# Mutations in a nanobody designed against sulfurtransferase TusA

Target, sulfurtransferase TusA: MGDATDIKPDSILDVKGLCCPMPVVKAKKAIDGLEQGQIMEIIGTDAGSKGDIPAWAKRAGHEFIGSTEENGGEVFHFFVKKG

Starting nanobody, numbered sequentially along the chain: EVQLVESGGGLVQPGGSLRLSCAASGRTDSILFTAWYRQAPGKGRELVAGIGESGSIYYADSVKGRFTISRDNAKNTLYLQMNSLRPEDTAVYYCAALTLEDDDDSGSSSDLRFYWGQGTLVTVSS

Modelled complex:
Amino acid sequence: MGDATDIKPDSILDVKGLCCPMPVVKAKKAIDGLEQGQIMEIIGTDAGSKGDIPAWAKRAGHEFIGSTEENGGEVFHFFVKKG
Amino acid sequence: EVQLVESGGGLVQPGGSLRLSCAASGRTDSILFTAWYRQAPGKGRELVAGIGESGSIYYADSVKGRFTISRDNAKNTLYLQMNSLRPEDTAVYYCAALTLEDDDDSGSSSDLRFYWGQGTLVTVSS
Repeated sequence: MGDATDIKPDSILDVKGLCCPMPVVKAKKAIDGLEQGQIMEIIGTDAGSKGDIPAWAKRAGHEFIGSTEENGGEVFHFFVKKG
Repeated sequence: EVQLVESGGGLVQPGGSLRLSCAASGRTDSILFTAWYRQAPGKGRELVAGIGESGSIYYADSVKGRFTISRDNAKNTLYLQMNSLRPEDTAVYYCAALTLEDDDDSGSSSDLRFYWGQGTLVTVSS
């Protein structure tokens, strides 16, 4: 559902410290290098990504699997499956 | 494809206000991110304020509390209200849009594209 605790990604993208639109820009570039069905983990600190990453994934034809937070909500982990 | 046209620039005294407009046309439904950037003479281009696809809003630290970005989706127009202007705000202001566009096939491939307006000059001078 929105719980991603058991997901094992095929690729990890670190976009901590970057703000809109850079997390989406880098996510798109990285996922283009993956094969259909592979899962990318995106790690960031931009709160806007909580809405922007799922929205981008849907528009791009990928599956937004879920997300988690750590460090009291300072760091976000998003999981997207290449469609 | 998207076309962007800025307006509202001009000469203003320190402490004054201006409102910039950016009219968008074309495939505006493909826009993921829209923003104002600025470029001062001899400097690189910097993001001033932006709106993400989810409606999230970003401001550069240098303009927080003074500038307000907004958009009117019915008119496909992006605004930048600039208050308490300072000489260091002098720059050409560019409207920008980041789009995600399908290349040719039924959604199996897409490209990110940045579109820029021609720019509108803002001069803040006593």

The structures and binding outcomes described here are predictions, with no experimental measurements behind them.

## S54→R

With S54→R, predicted binding is much weaker, and the starting nanobody remains the working design. S54 in CDR2 lies against TusA G51 and hydrogen bonds to TusA D52, partly through backbone atoms. The mutant cannot be placed reliably on the target. Arginine could in principle pair with aspartate, but it is probably too large for such a close approach.

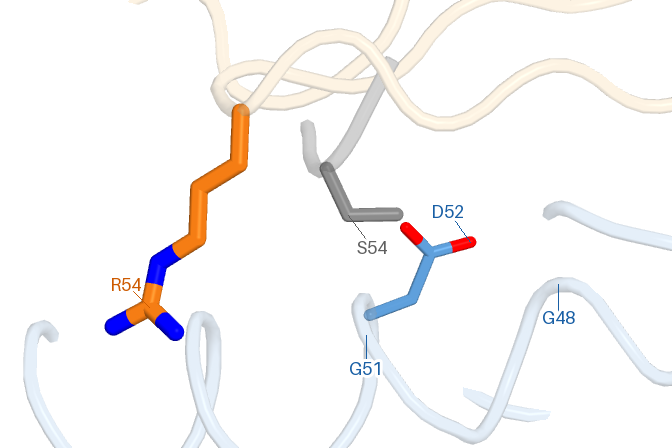
S54→R beside TusA G48, G51 and D52, with the old side chain in gray, the new one in orange and target residues in blue. These views use one predicted model apiece and draw its polar contacts as dashes; some don't hold up in repeat predictions, and the text doesn't count them.

## T99→S + D111→E

T99→S + D111→E, both in CDR3, leaves predicted affinity essentially unchanged and is not retained. Neither threonine nor serine at position 99 engages the target consistently. D111 forms a salt bridge with TusA K28, whereas the longer E111 only grazes it, and nanobody E53 loses its backbone hydrogen bond to TusA D52. Neither interaction appears indispensable here.

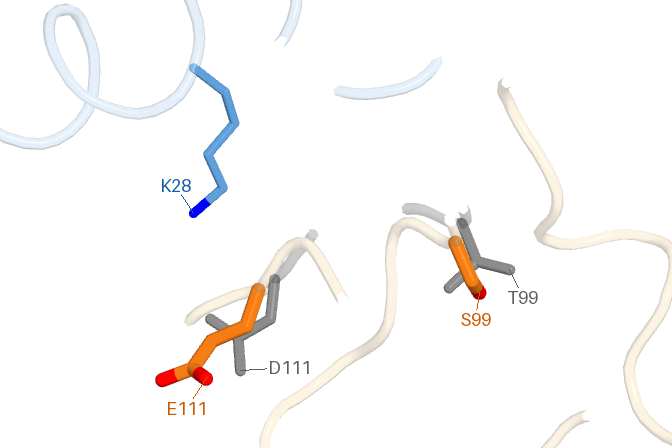
D111→E and T99→S, shown with TusA K28.

## S54→N + S56→N

The CDR2 pair S54→N + S56→N is expected to reduce affinity and is dropped. Both serines hydrogen bond to TusA D52, while the mutant has no dependable binding geometry. Asparagine can also donate hydrogen bonds, so the short reach of the serine hydroxyls may matter more than polarity alone.

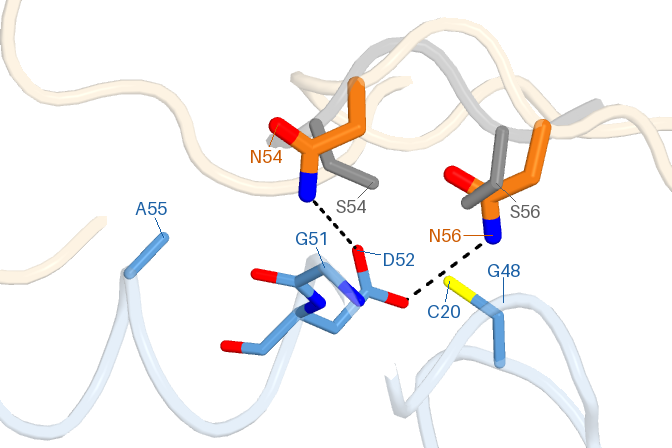
S54→N and S56→N near TusA C20, G48, G51, D52 and A55.

## E53→Q + F114→R

Predicted affinity decreases sharply with E53→Q + F114→R, so the working design stands. E53 in CDR2 contacts TusA D52 and A55 and forms a salt bridge with TusA R59, and F114 in CDR3 rests on TusA P21. The mutant's placement is uncertain. Glutamine removes the charge that complements the target arginine, and R114 brings a charge to a nonpolar contact. Either could account for the loss.

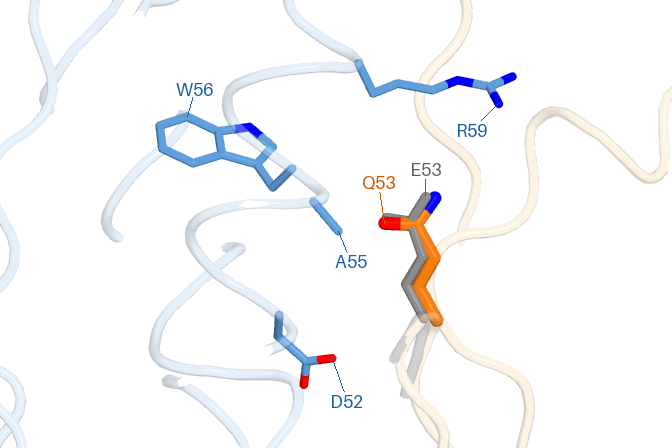
E53→Q with TusA D52, A55, W56 and R59.

## L32→I + G52→N

L32→I + G52→N is predicted to impair binding and is not carried forward. L32 in CDR1 packs against TusA R59, and nanobody G52 in CDR2 just brushes TusA D52. No well-defined complex emerges for the mutant. A side chain at the glycine position might crowd the interface or distort the loop, although this pair does not separate the two mutations.

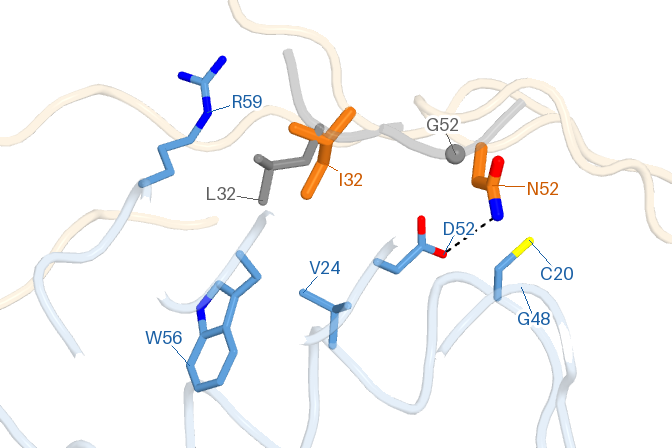
G52→N and L32→I with TusA C20, V24, G48, D52, W56 and R59.

## S108→R + D111→E

S108→R + D111→E is expected to enhance affinity, and this CDR3 mutant becomes the working design. Position 108 has no persistent target contact before or after. The salt bridge from position 111 to TusA K28 again fades to a marginal contact, while nanobody S56 gains packing against TusA G48. Because D111→E brings no gain alongside T99→S, R108 may contribute indirectly, but the contacts do not clearly explain the result.

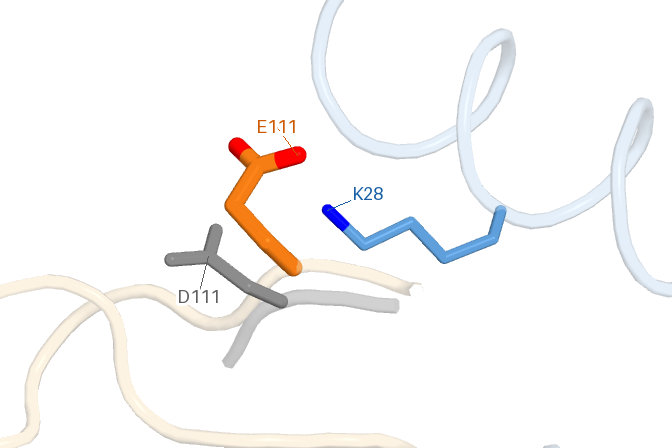
D111→E beside TusA K28.

## L32→K + F33→L + L98→D

The triple mutant L32→K + F33→L + L98→D is predicted to be severely damaging and is discarded. In the working design, CDR1 residue L32 meets TusA R59, its neighbor F33 covers TusA C20 and P21, and L98 in CDR3 touches the same proline. The mutant adopts no reliable orientation. Lysine near a target arginine, aspartate against a nonpolar ring and loss of the aromatic side chain are all plausible causes.

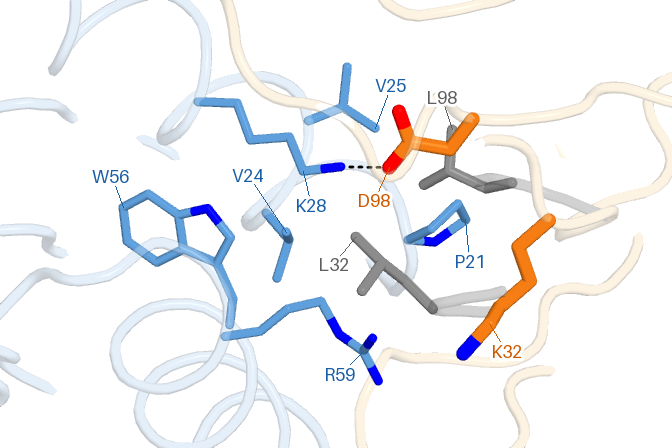
L98→D and L32→K with TusA P21, V24, V25, K28, W56 and R59.

## S30→D + F33→T

Predicted binding is weaker with S30→D + F33→T in CDR1, and neither mutation is kept. Position 30 only skims TusA R59 in either form. T33 gives up the phenylalanine's contacts with TusA C20 and P21, instead touching TusA G51 and hydrogen bonding to TusA D52.

The nanobody also shifts, bringing its L32, Y37 and L47 against TusA A55, C20 and A47, respectively. Nanobody D29 loses its backbone hydrogen bond to TusA R59, and S54 loses both its packing on TusA G51 and its backbone bond to TusA D52. The rearrangement suggests that the F33 ring helps set the binding orientation.

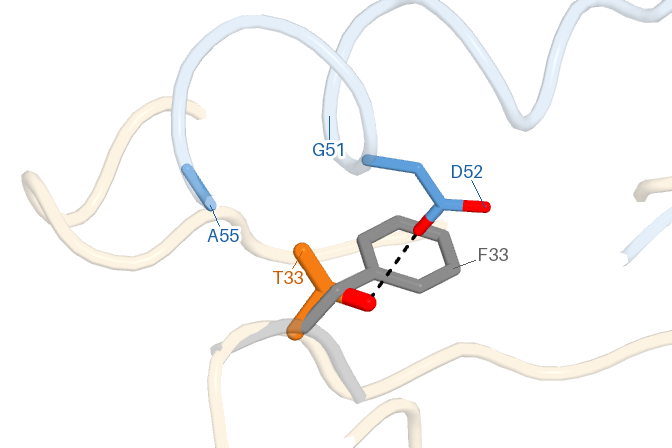
F33→T near TusA G51, D52 and A55, with the previous nanobody superimposed on the new pose.

## L32→I

On its own, L32→I is predicted to be advantageous, and it joins the working design. Isoleucine packs against TusA R59 just as leucine does, so the contacts offer no direct explanation. Its branching nearer the backbone may fit the site better or steady CDR1. The result also points to G52→N as the likelier liability in the earlier pair.

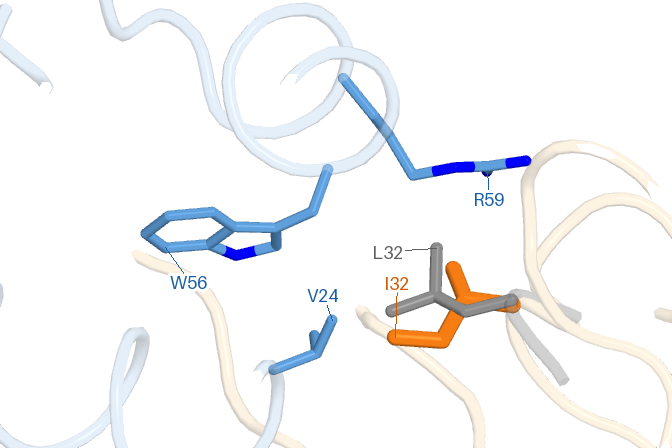
L32→I beside TusA V24, W56 and R59.

## I31→D + L100→Y

With I31→D + L100→Y, predicted affinity decreases, and the mutant is set aside. Position 31 in CDR1 stays in marginal contact with TusA R59. L100 in CDR3 lies against TusA K28, R59 and A60. Tyrosine keeps the first two, loses the alanine, and adds packing and a hydrogen bond to TusA W56. The ring may fit poorly despite these additions, or D31 may unsettle CDR1.

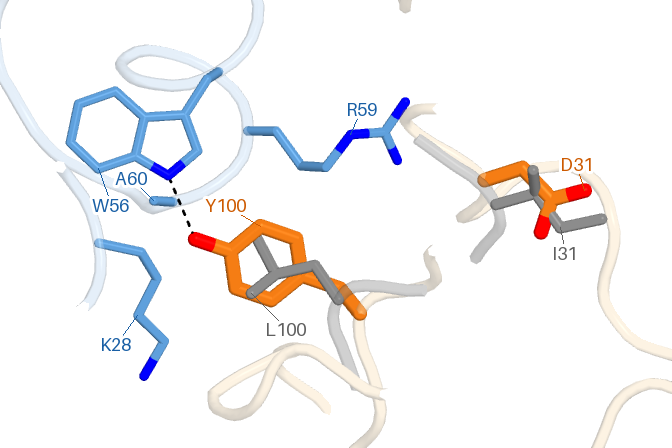
L100→Y and I31→D with TusA K28, W56, R59 and A60.

## L100→F

L100→F is expected to reduce affinity, so leucine stays. Phenylalanine preserves the contacts with TusA K28, R59 and A60 and also reaches TusA W56, so lost contacts do not explain the decline. Together with the tyrosine mutant, this suggests that these helical residues accommodate a branched aliphatic side chain better than a larger, flat ring.

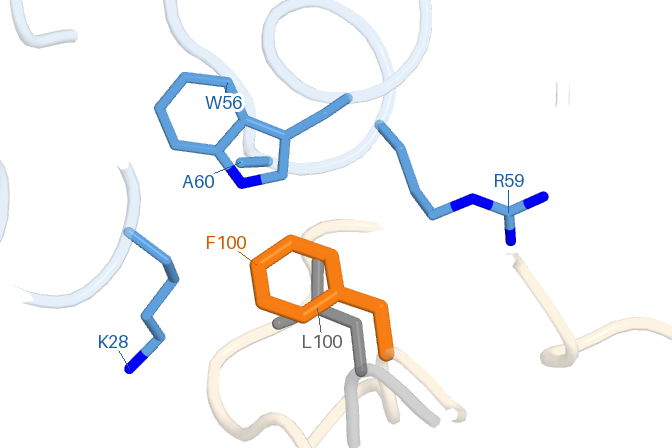
L100→F among TusA K28, W56, R59 and A60.

## F33→M + E53→W + L100→W

F33→M + E53→W + L100→W is predicted to impair binding greatly and is rejected. M33 keeps TusA P21 but trades TusA C20 for V24 and D52. W53 spreads across TusA V24, D52, A55, W56 and R59, retaining the backbone hydrogen bond but forfeiting the salt bridge. W100 exchanges TusA K28 for W56.

Elsewhere, nanobody L47 and F114 gain packing and L98 moves from TusA P21 to V25, while nanobody D29 and I32 lose their interactions with TusA R59. Broader hydrophobic coverage apparently cannot replace the specific interactions around that arginine, though no single mutation can be blamed.

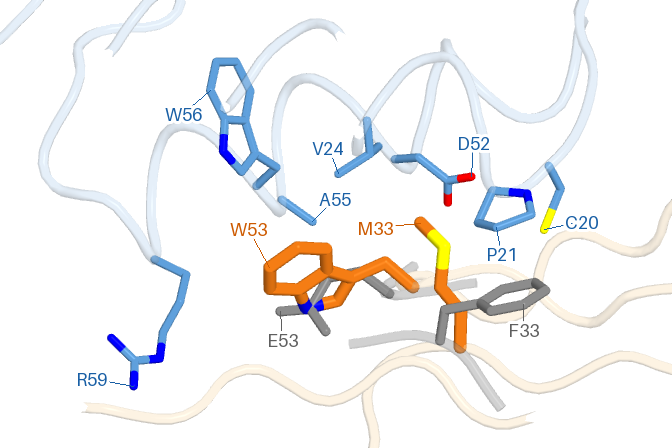
E53→W and F33→M with TusA C20, P21, V24, D52, A55, W56 and R59.

## L98→Y

Predicted binding is far weaker with L98→Y, and the working design keeps L98. Tyrosine maintains the leucine's contact with TusA P21 and adds TusA V25, and nanobody E53 gains packing against TusA R59. These contacts do not account for so large a loss. The bulkier ring may strain the fit, or its hydroxyl may be buried without a partner.

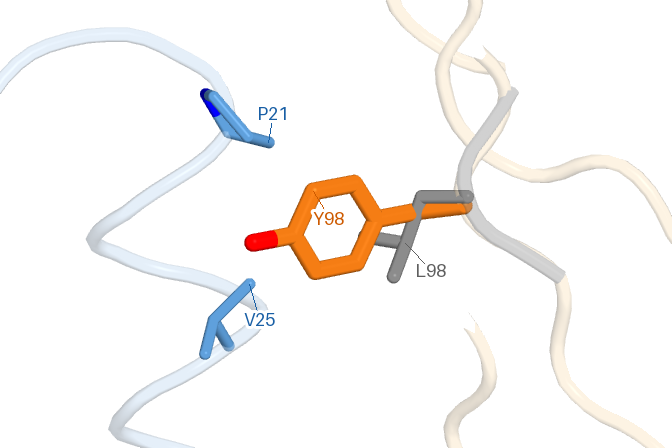
L98→Y beside TusA P21 and V25.

## E53→D

E53→D is predicted to be tolerated, with no clear gain, and is not adopted on its own. Aspartate preserves the salt bridge to TusA R59 and the contact with TusA A55. It adds packing against the arginine but loses the backbone hydrogen bond to TusA D52. Negative charge seems to matter more here than side-chain length.

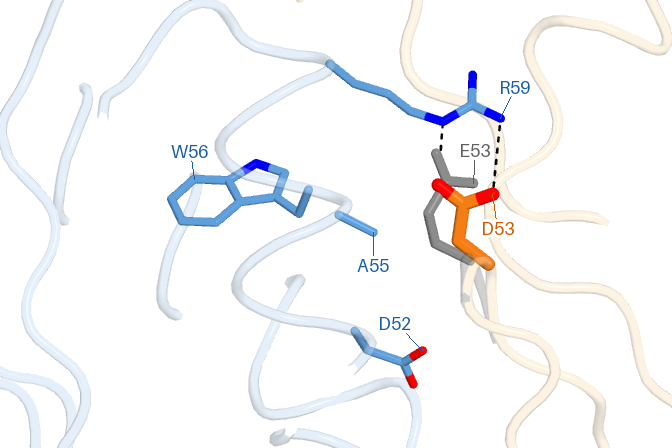
E53→D with TusA D52, A55, W56 and R59.

## S110→L

Predicted affinity stays about level with S110→L, leaving the working design as it is. This CDR3 position keeps its backbone hydrogen bond to TusA K28, which evidently does not require serine. Leucine additionally reaches TusA A60, and nanobody E53 gains packing against TusA R59, but these additions appear too modest to register.

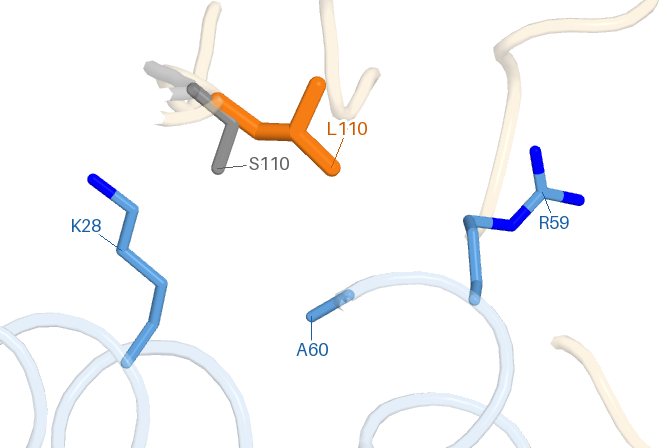
S110→L near TusA K28, R59 and A60.

## E53→D + S110→L + F114→W

E53→D + S110→L + F114→W is predicted to improve binding, and all three mutations enter the working design. W114 packs against TusA P21, which F114 only grazes in the preceding working design. D53 holds both the salt bridge to TusA R59 and the backbone hydrogen bond to TusA D52, and L110 again reaches TusA A60. Nanobody E111 now lies near TusA D32, a potentially repulsive pairing.

Since E53→D and S110→L are each neutral alone, the larger ring on the proline is the likeliest source of the gain. F114→W is not tested alone, however, and the three may cooperate.

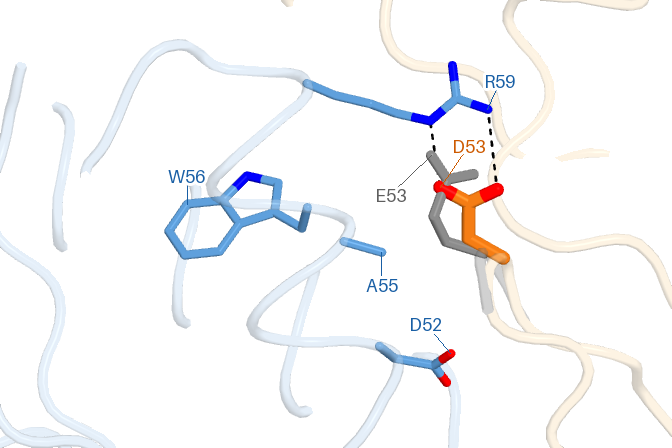
E53→D in the triple mutant, with TusA D52, A55, W56 and R59.

## L32→I + E53→D + S108→R + S110→L + D111→E + F114→W

The best design overall carries these six mutations. Its predicted binding is much stronger than that of the starting nanobody, and its interface is modelled with confidence.

Final nanobody: EVQLVESGGGLVQPGGSLRLSCAASGRTDSIIFTAWYRQAPGKGRELVAGIGDSGSIYYADSVKGRFTISRDNAKNTLYLQMNSLRPEDTAVYYCAALTLEDDDDSGRSLELRWYWGQGTLVTVSS

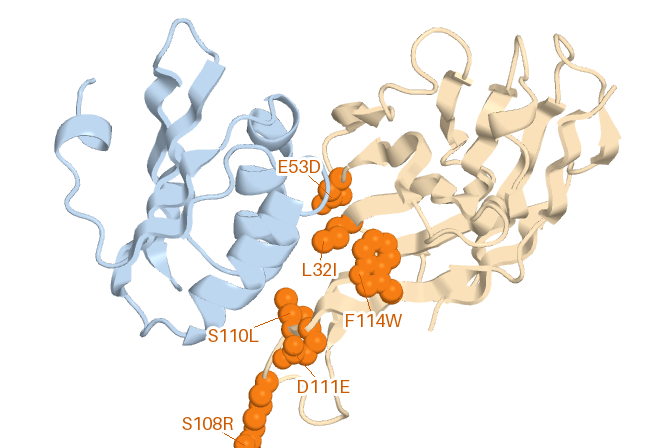
The final complex, with TusA in pale blue, the nanobody in pale orange and side chains that differ from the start as orange spheres.

## What the predictions favor against TusA

At the TusA loop spanning C19, C20 and P21, the predictions favor aromatic and aliphatic cover, supplied by nanobody Y58, F33, L98 and W114. Around TusA G48, G51 and D52, they favor small nanobody residues: hydrogen-bonding serines at 54 and 56, and probably glycine at 52.

TusA R59 is best served by an acidic residue at nanobody position 53, isoleucine at 32 and a backbone hydrogen bond with D29. The helical surface bearing TusA V25, K28 and A60 suits the nanobody's leucines at 100, 110 and 112, although serine does about as well at 110. Nanobody E111 forms a salt bridge with TusA K28 in the final model, but earlier mutants suggest that this bridge is dispensable.

The predictions disfavor aromatic replacements for nanobody L98 and L100, and larger side chains at 54. Evidence from combined mutations also argues against charges at packing positions 32, 98 and 114, and against removing the ring at 33 or the acid at 53. Added contacts alone are a poor guide, as several bulkier side chains touch more of TusA while predicted affinity falls.